Client: What surface of the target does the binder cover?

Consultant: A mostly helical patch, with some adjoining loops, where hydrophobic side chains lie among charged ones. The target is a Co-chaperone DjlA N-terminal domain-containing protein from Cytophagales, possibly just one domain of it.

Client: These are the sequences, the binder being a 91-residue minibinder.

Target: MEEKKLTHTYFTNLYLVAMADGKVVEEEQVLLQEVANKMGISDEEIEAIKSRTNEMDFQVPADKKGRLEHLEALIEVMMIDGEIHDKEYQLCLNYADRSGCDQLALDMLIEKVAENKQ

Starting binder: MSEEEFERILEEGRRYASSLGSKIREKFPGASAKSQILVALAVNPSISDELLRELKPFFKSKYLRRMLDYLIKHREYYIREFRRFLGLESQ

A model of the two together, with the target as the first chain:
Amino acid sequence: MEEKKLTHTYFTNLYLVAMADGKVVEEEQVLLQEVANKMGISDEEIEAIKSRTNEMDFQVPADKKGRLEHLEALIEVMMIDGEIHDKEYQLCLNYADRSGCDQLALDMLIEKVAENKQ
Amino acid sequence: MSEEEFERILEEGRRYASSLGSKIREKFPGASAKSQILVALAVNPSISDELLRELKPFFKSKYLRRMLDYLIKHREYYIREFRRFLGLESQ
């Protein structure tokens, strides 16, 4: 129930991370479409998010523990096919940075999730 | 390095991580045992960068190998930060 709302939050945040320079280049647009497909986000939902990006803020919990839990849940979604591919990893790294989490925290969460899916 | 030598070093790292265990688990809840051992080895200044690089092929997870590369690259920072986290240096 709340999972659909959280999925939209994750994708909105990913789109904002990819837009860091004010544009999403074609390579990143292809990647974001692939991630949206993983997340079960429809093309209509993607277009709605794109049309409102100037009005949206990066949304993560205010406390560090909550941000780590939020990041872990993102990683679980990103790993639904069993791995995080190299281009997806860069999005995750930028997402973690915007969340105030360093690369060590991200890598530990990825290993935790990967080990659970093996 | 031989498989026996690797297992000996890994067991030593596990014992070291266990002595630090509550602090590591507090910082990284739910972290895998191998991640905890890897961090414990990397923040131990008695373990050389060369030894850490020799261990890399024995970690089969590509995610653990990436983590190890990152820790080696930023080793001085994490040794200092982790010692501060453990209360081993002045604030």

How should I read the results?

Consultant: Every structure and binding effect here is computed, and however plausible, none is measured. Each design is built on the running best and compared with it. Changed residues are the binder's, and the partners they touch are the target's.

Client: The first design has S61K and L64I. Loop residue Ser61 hydrogen-bonds to target Glu111, and Leu64, in helix 5, rests against it.

Consultant: Predicted binding is reduced. Ile64 keeps its contact, but Lys61 finds no lasting partner. Binder Ser32 gains a bond to Glu111, while binder Tyr63 loses its bond to the Ile84 backbone. Those shifts suggest a slightly altered seating.

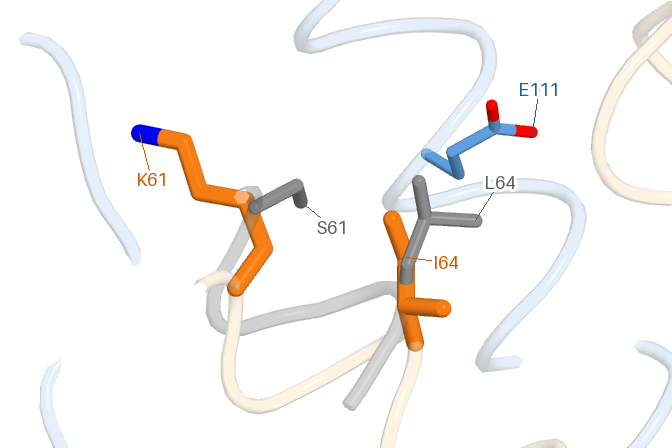
S61K and L64I near target Glu111, with old side chains gray, new ones orange and target residues blue. Only one of the repeated predictions is pictured each time, with dashes for its possible hydrogen bonds; the text goes by what most predictions agree on, which may be fewer bonds.

Client: What about S35N and V39A, in helix 3? Ser35 grazes target Met108 and Glu111, and Val39 leans on Met108.

Consultant: The pair is predicted to weaken binding greatly, and no reliable complex emerges. Asparagine might crowd the interface, or alanine might cover too little of Met108; the two effects cannot be separated here.

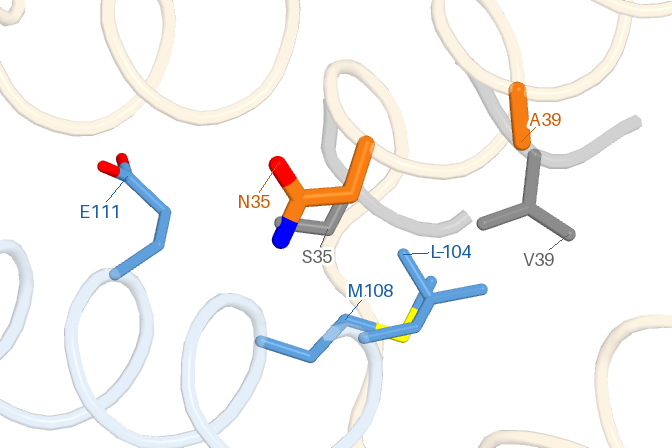
S35N and V39A with target Leu104, Met108 and Glu111.

Client: Next are Y63D and R66V, in helix 5. Tyr63 bonds to the target's Ile84 backbone and lies against Ile110, Glu111 and Ala114. Arg66 touches Tyr89 and forms a salt bridge with Asp86.

Consultant: This design is far inferior by the score, with no dependable placement. Losing a ring and a positive charge, while adding an acid to face an already acidic surface, is a likely cause.

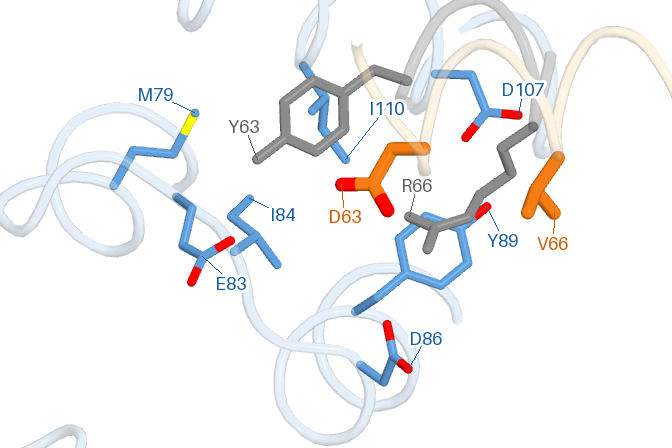
Y63D and R66V overlaid on the earlier pose, near target Ile84, Asp86, Tyr89 and Ile110.

Client: And K27F with S46E? Neither Lys27, in helix 2, nor Ser46, in a loop, keeps contact with the target.

Consultant: Predicted binding is improved, making this the running best. Neither new residue engages the target, so any effect is presumably indirect. Binder Pro29 now meets Leu68, and binder Ser32 bonds to Glu111 and touches Lys112, although the Val39 and Ser61 contacts fade.

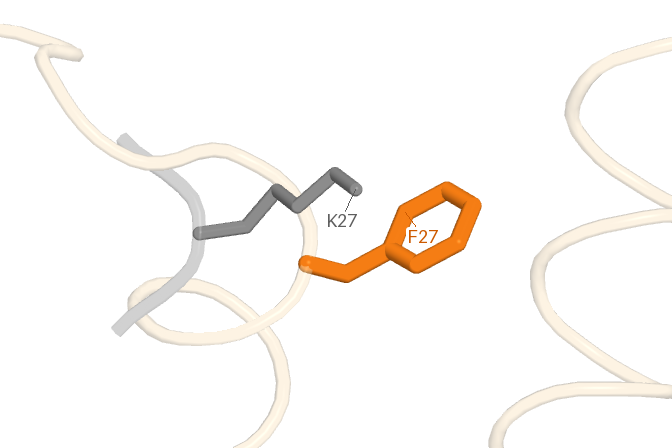
K27F, with no target residue close enough to be drawn.

Client: Now Y16R, K34L and V39A. Tyr16, in helix 1, has no steady partner. Lys34, in helix 3, forms a salt bridge with target Glu115, and Val39 only brushes Met108.

Consultant: Predicted binding is sharply reduced, leaving no trustworthy arrangement. Leucine cannot replace the charge pairing with Glu115, and losing Tyr16 could disturb the binder's own fold, but neither explanation is isolated.

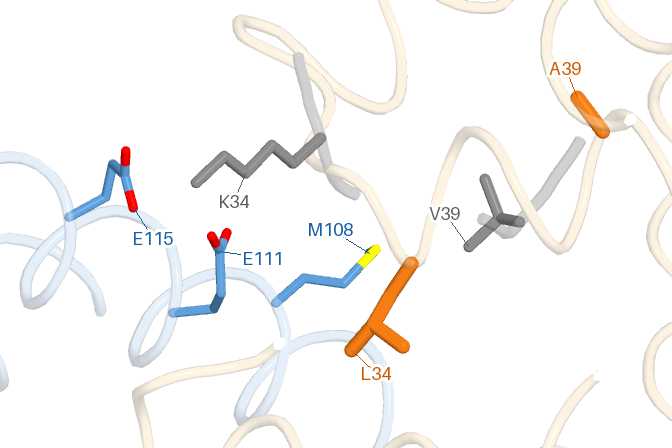
K34L and V39A overlaid on the earlier pose, near target Met108, Glu111 and Glu115.

Client: How do L64R and L71W fare? In helix 5, Leu64 sits against target Glu111 and Leu71 against Leu104.

Consultant: They are far inferior by the score, and the binder's position becomes uncertain. Arginine could in principle pair with Glu111, but both replacements are larger than leucine and may not fit.

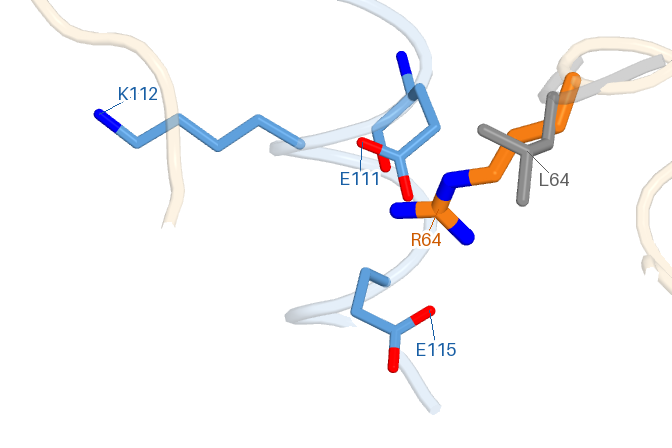
L64R overlaid on the earlier pose, near target Glu111, Lys112 and Glu115.

Client: Take R66F and Y78L. Arg66 rests on target Tyr89. Tyr78, further along helix 5, hydrogen-bonds to Asp102 and touches Leu104.

Consultant: This combination is predicted to weaken binding severely, without a credible complex. Both replacements lack polar groups, which probably suits the nearby target aspartates poorly.

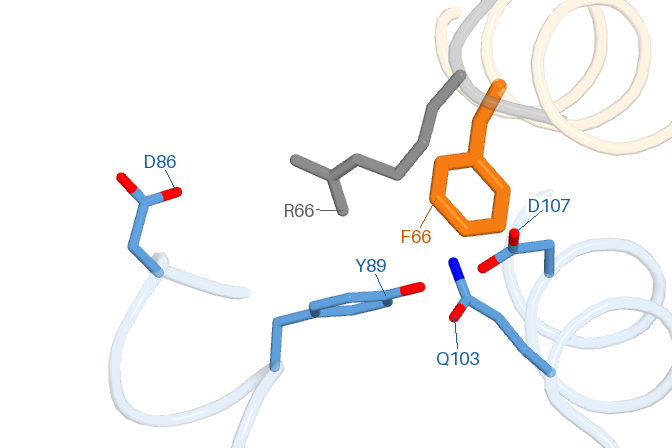
R66F overlaid on the earlier pose, near target Asp86, Tyr89 and Asp107.

Client: What of S32Y and Y78Q? Loop residue Ser32 bonds to target Glu111 and touches Lys112, while Tyr78 spans Asp102 and Leu104.

Consultant: Predicted binding is much reduced, and the model settles on no reliable docking. Tyrosine may be too bulky at 32. Glutamine can donate a hydrogen bond, but offers no ring to cover Leu104.

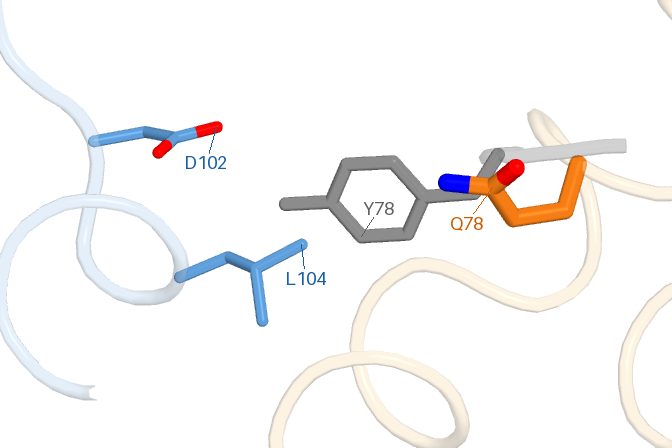
Y78Q overlaid on the earlier pose, near target Asp102 and Leu104.

Client: Then P29F and A31L, in the same loop. Pro29 touches target Leu68, and Ala31 touches Met108.

Consultant: The design is inferior by the score. Phe29 reaches both Leu68 and Leu109, yet Leu31 only skims Met108, and binder Ser35 loses a hydrogen bond to Glu111. The extra bulk may displace the loop.

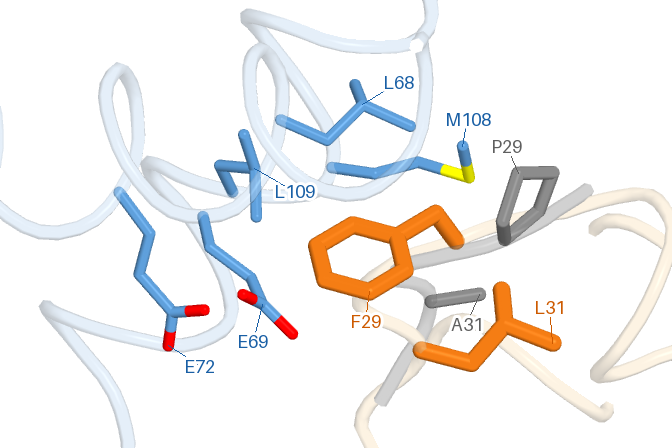
P29F and A31L with target Leu68, Met108 and Leu109.

Client: Consider S35G and R66Y. Ser35 has that bond to target Glu111, and Arg66 lies against Tyr89.

Consultant: These changes are predicted to weaken binding. Gly35 has no hydroxyl to offer Glu111, Tyr66 leaves Tyr89 and merely grazes Asp107, and binder Tyr63 loses its backbone bond to Ile84. The lost polar attachments may explain it.

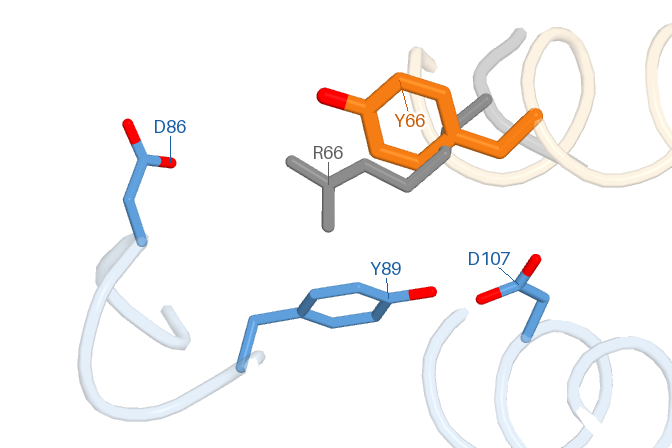
R66Y with target Asp86, Tyr89 and Asp107.

Client: And A31N with Y63E? Ala31 meets target Met108, while Tyr63 contacts Ile84, Ile110, Glu111 and Ala114.

Consultant: Predicted binding is reduced. Asn31 lets go of Met108, and Glu63 retains only Ile110 and Glu111. Binder Ser35 also loses its bond, and binder Lys62 its salt bridge to target Glu83. Both replacements seem too polar for the hydrophobic spots they face.

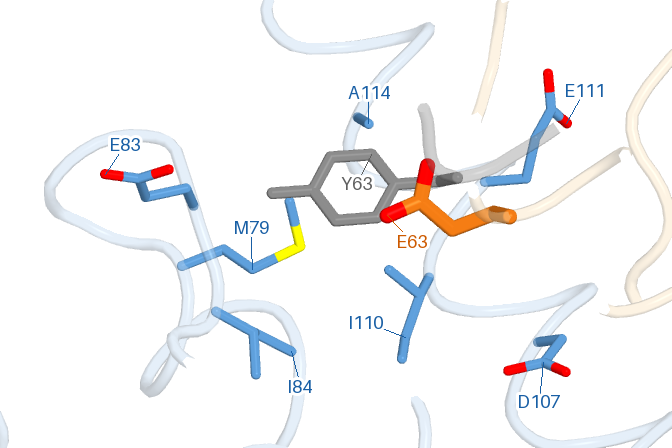
Y63E with target Ile84, Ile110, Glu111 and Ala114.

Client: Next come G30M, V43L and H74N. Loop residue Gly30 lightly brushes target Met108, Leu109 and Lys112. Val43 in helix 3 and His74 in helix 5 have no steady partners.

Consultant: This design is superior by the score and becomes the running best. Met30 settles against Leu68, Ala105, Met108 and Leu109, and binder Val39 regains Met108, though Pro29 leaves Leu68. A flexible hydrophobic chain filling that patch is a plausible reason, but Leu43 and Asn74, both still out of contact, could contribute indirectly.

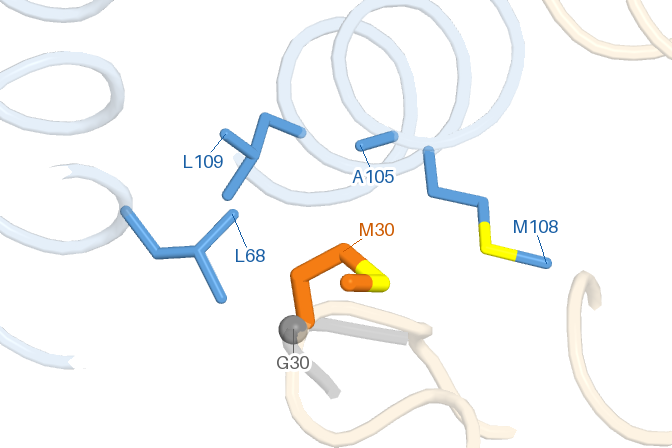
G30M with target Leu68, Ala105, Met108 and Leu109.

Client: What about A33P, F58M and L64A? Ala33 in helix 3 and Phe58 in helix 4 make no lasting target contact, and Leu64 leans on Glu111.

Consultant: Predicted binding is essentially unchanged, so the running best stays. Pro33 and Met58 remain disengaged, and Ala64 hardly reaches Glu111. Binder Tyr63 gains Met79, while binder Met67 loses Leu104 and Glu111. A large side chain at 64 appears dispensable here.

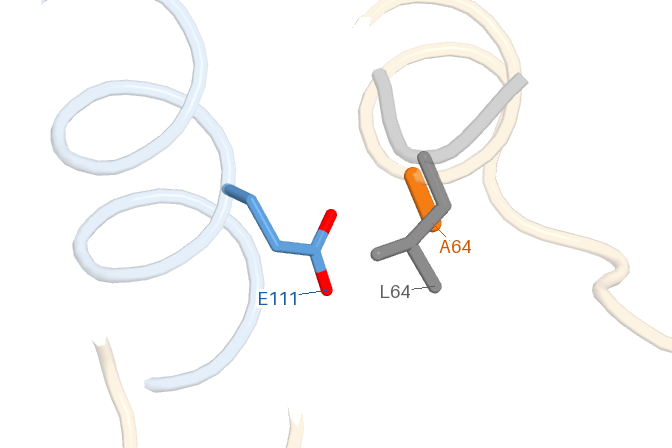
L64A with target Glu111.

Client: Now R25K and M67A. Arg25, in helix 2, has no steady partner. Met67, in helix 5, lies across target Leu104, Asp107, Met108 and Glu111.

Consultant: The pair is predicted to weaken binding. Lys25 stays out of contact, Ala67 keeps only Met108, and binder Met30 and Ala31 slip off that residue. Shortening Met67 probably leaves a gap in the middle of the interface.

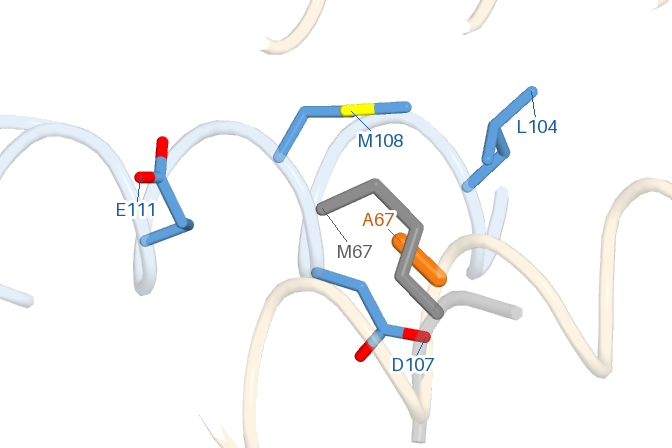
M67A with target Leu104, Asp107, Met108 and Glu111.

Client: How about A31E and Y70N? Ala31 touches target Met108, and Tyr70, in helix 5, covers Gln103 and Leu104.

Consultant: Predicted binding is greatly reduced. Glu31 trades Met108 for a salt bridge with Lys112, Asn70 keeps only Gln103, and binder Ser32 and Ser35 lose their bonds to Glu111. The new charge pair apparently cannot repay those bonds and the lost hydrophobic cover.

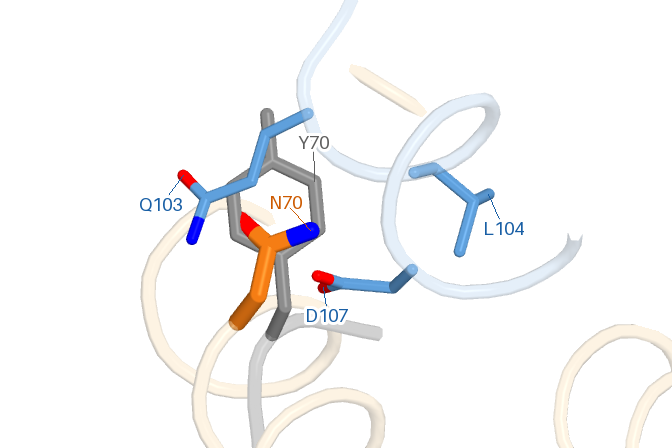
Y70N with target Gln103, Leu104 and Asp107.

Client: Then V39A with R83K. Val39 rests on target Met108, and binder Arg83, in helix 5, has no steady partner.

Consultant: These are predicted to strengthen binding, and the design becomes the running best. Ala39 only grazes Met108, Lys83 stays disengaged, and binder Tyr63 gains Met79 as a couple of contacts fade elsewhere. The contacts do not clearly explain the gain. It does suggest that the earlier losses involving V39A owed more to the accompanying changes, although the background differs.

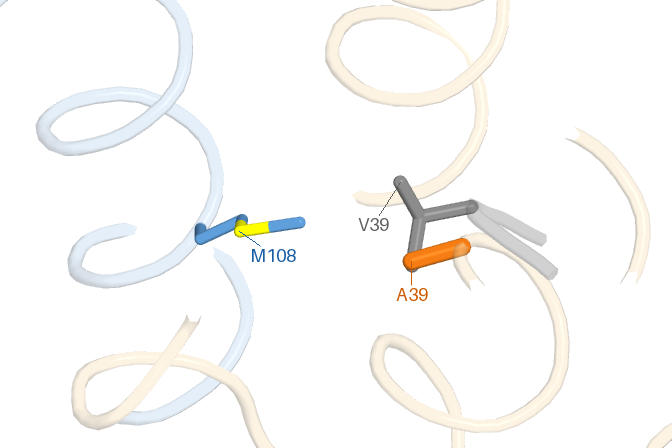
V39A with target Met108.

Client: And Y63L with Y78K? Tyr63 bonds to the target's Ile84 backbone and touches Met79, Ile110, Glu111 and Ala114. Tyr78 bonds to Asp102 and touches Leu104.

Consultant: The result is inferior by the score. Leu63 meets Asp107, Ile110 and Glu111 but loses the other partners, while Lys78 forms a salt bridge with Asp102 and leaves Leu104. Tyrosine probably suits both sites because it combines a broad ring with a hydrogen-bond donor.

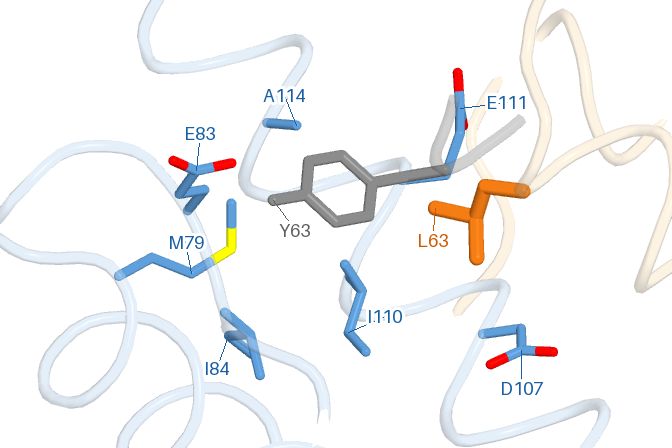
Y63L with target Met79, Ile84, Asp107, Ile110, Glu111 and Ala114.

Client: What happens with M30G and M67A? Met30 lies against target Leu68, Ala105, Met108 and Leu109, and Met67 against Leu104, Asp107 and Met108.

Consultant: Predicted binding is reduced. Both small replacements make only glancing contacts. Binder Pro29 picks up Leu68 and Ser35 picks up Met108, but these seem poor substitutes for the methionines.

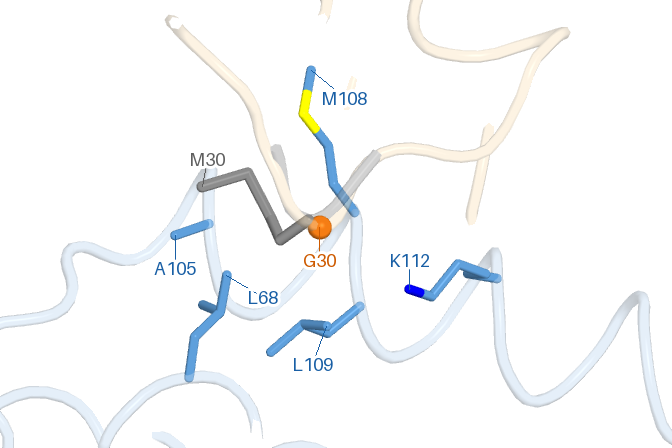
M30G with target Leu68, Ala105, Met108, Leu109 and Lys112.

Client: Which design is best overall?

Consultant: The one that adds V39A and R83K to K27F, S46E, G30M, V43L and H74N. Its predicted binding is greatly improved over the start, and its interface is modelled with confidence.

Final binder: MSEEEFERILEEGRRYASSLGSKIREFFPMASAKSQILAALALNPEISDELLRELKPFFKSKYLRRMLDYLIKNREYYIREFKRFLGLESQ

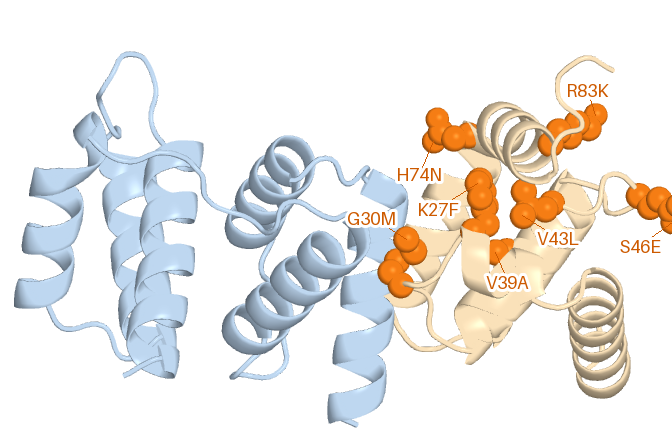
The whole final complex, with the target pale blue, the binder pale orange and side chains that differ from the start as orange spheres.

Client: So what does this target want from a binder?

Consultant: Since the changes come in groups, single positions are judged by inference. The predictions favor hydrophobic cover over target Leu104, Met108 and their neighbors, supplied by binder Phe28, Met30, a small Ala31, Met67, Tyr70 and Leu71. They also favor tyrosines at binder 63 and 78, which cover hydrophobic surface while bonding to the target's Ile84 backbone and Asp102.

Around that core, they favor small hydroxyl side chains at binder 32 and 35 for target Glu111, lysines at 34 and 62 for target Glu115 and Glu83, and arginine at 66 beside target Tyr89 and Asp107. Alanine appears tolerated at binder 39 and 64. The things to avoid are shortening the methionines, replacing the interface tyrosines, putting bulky or polar groups at 31, and trading hydrophobic cover for a salt bridge.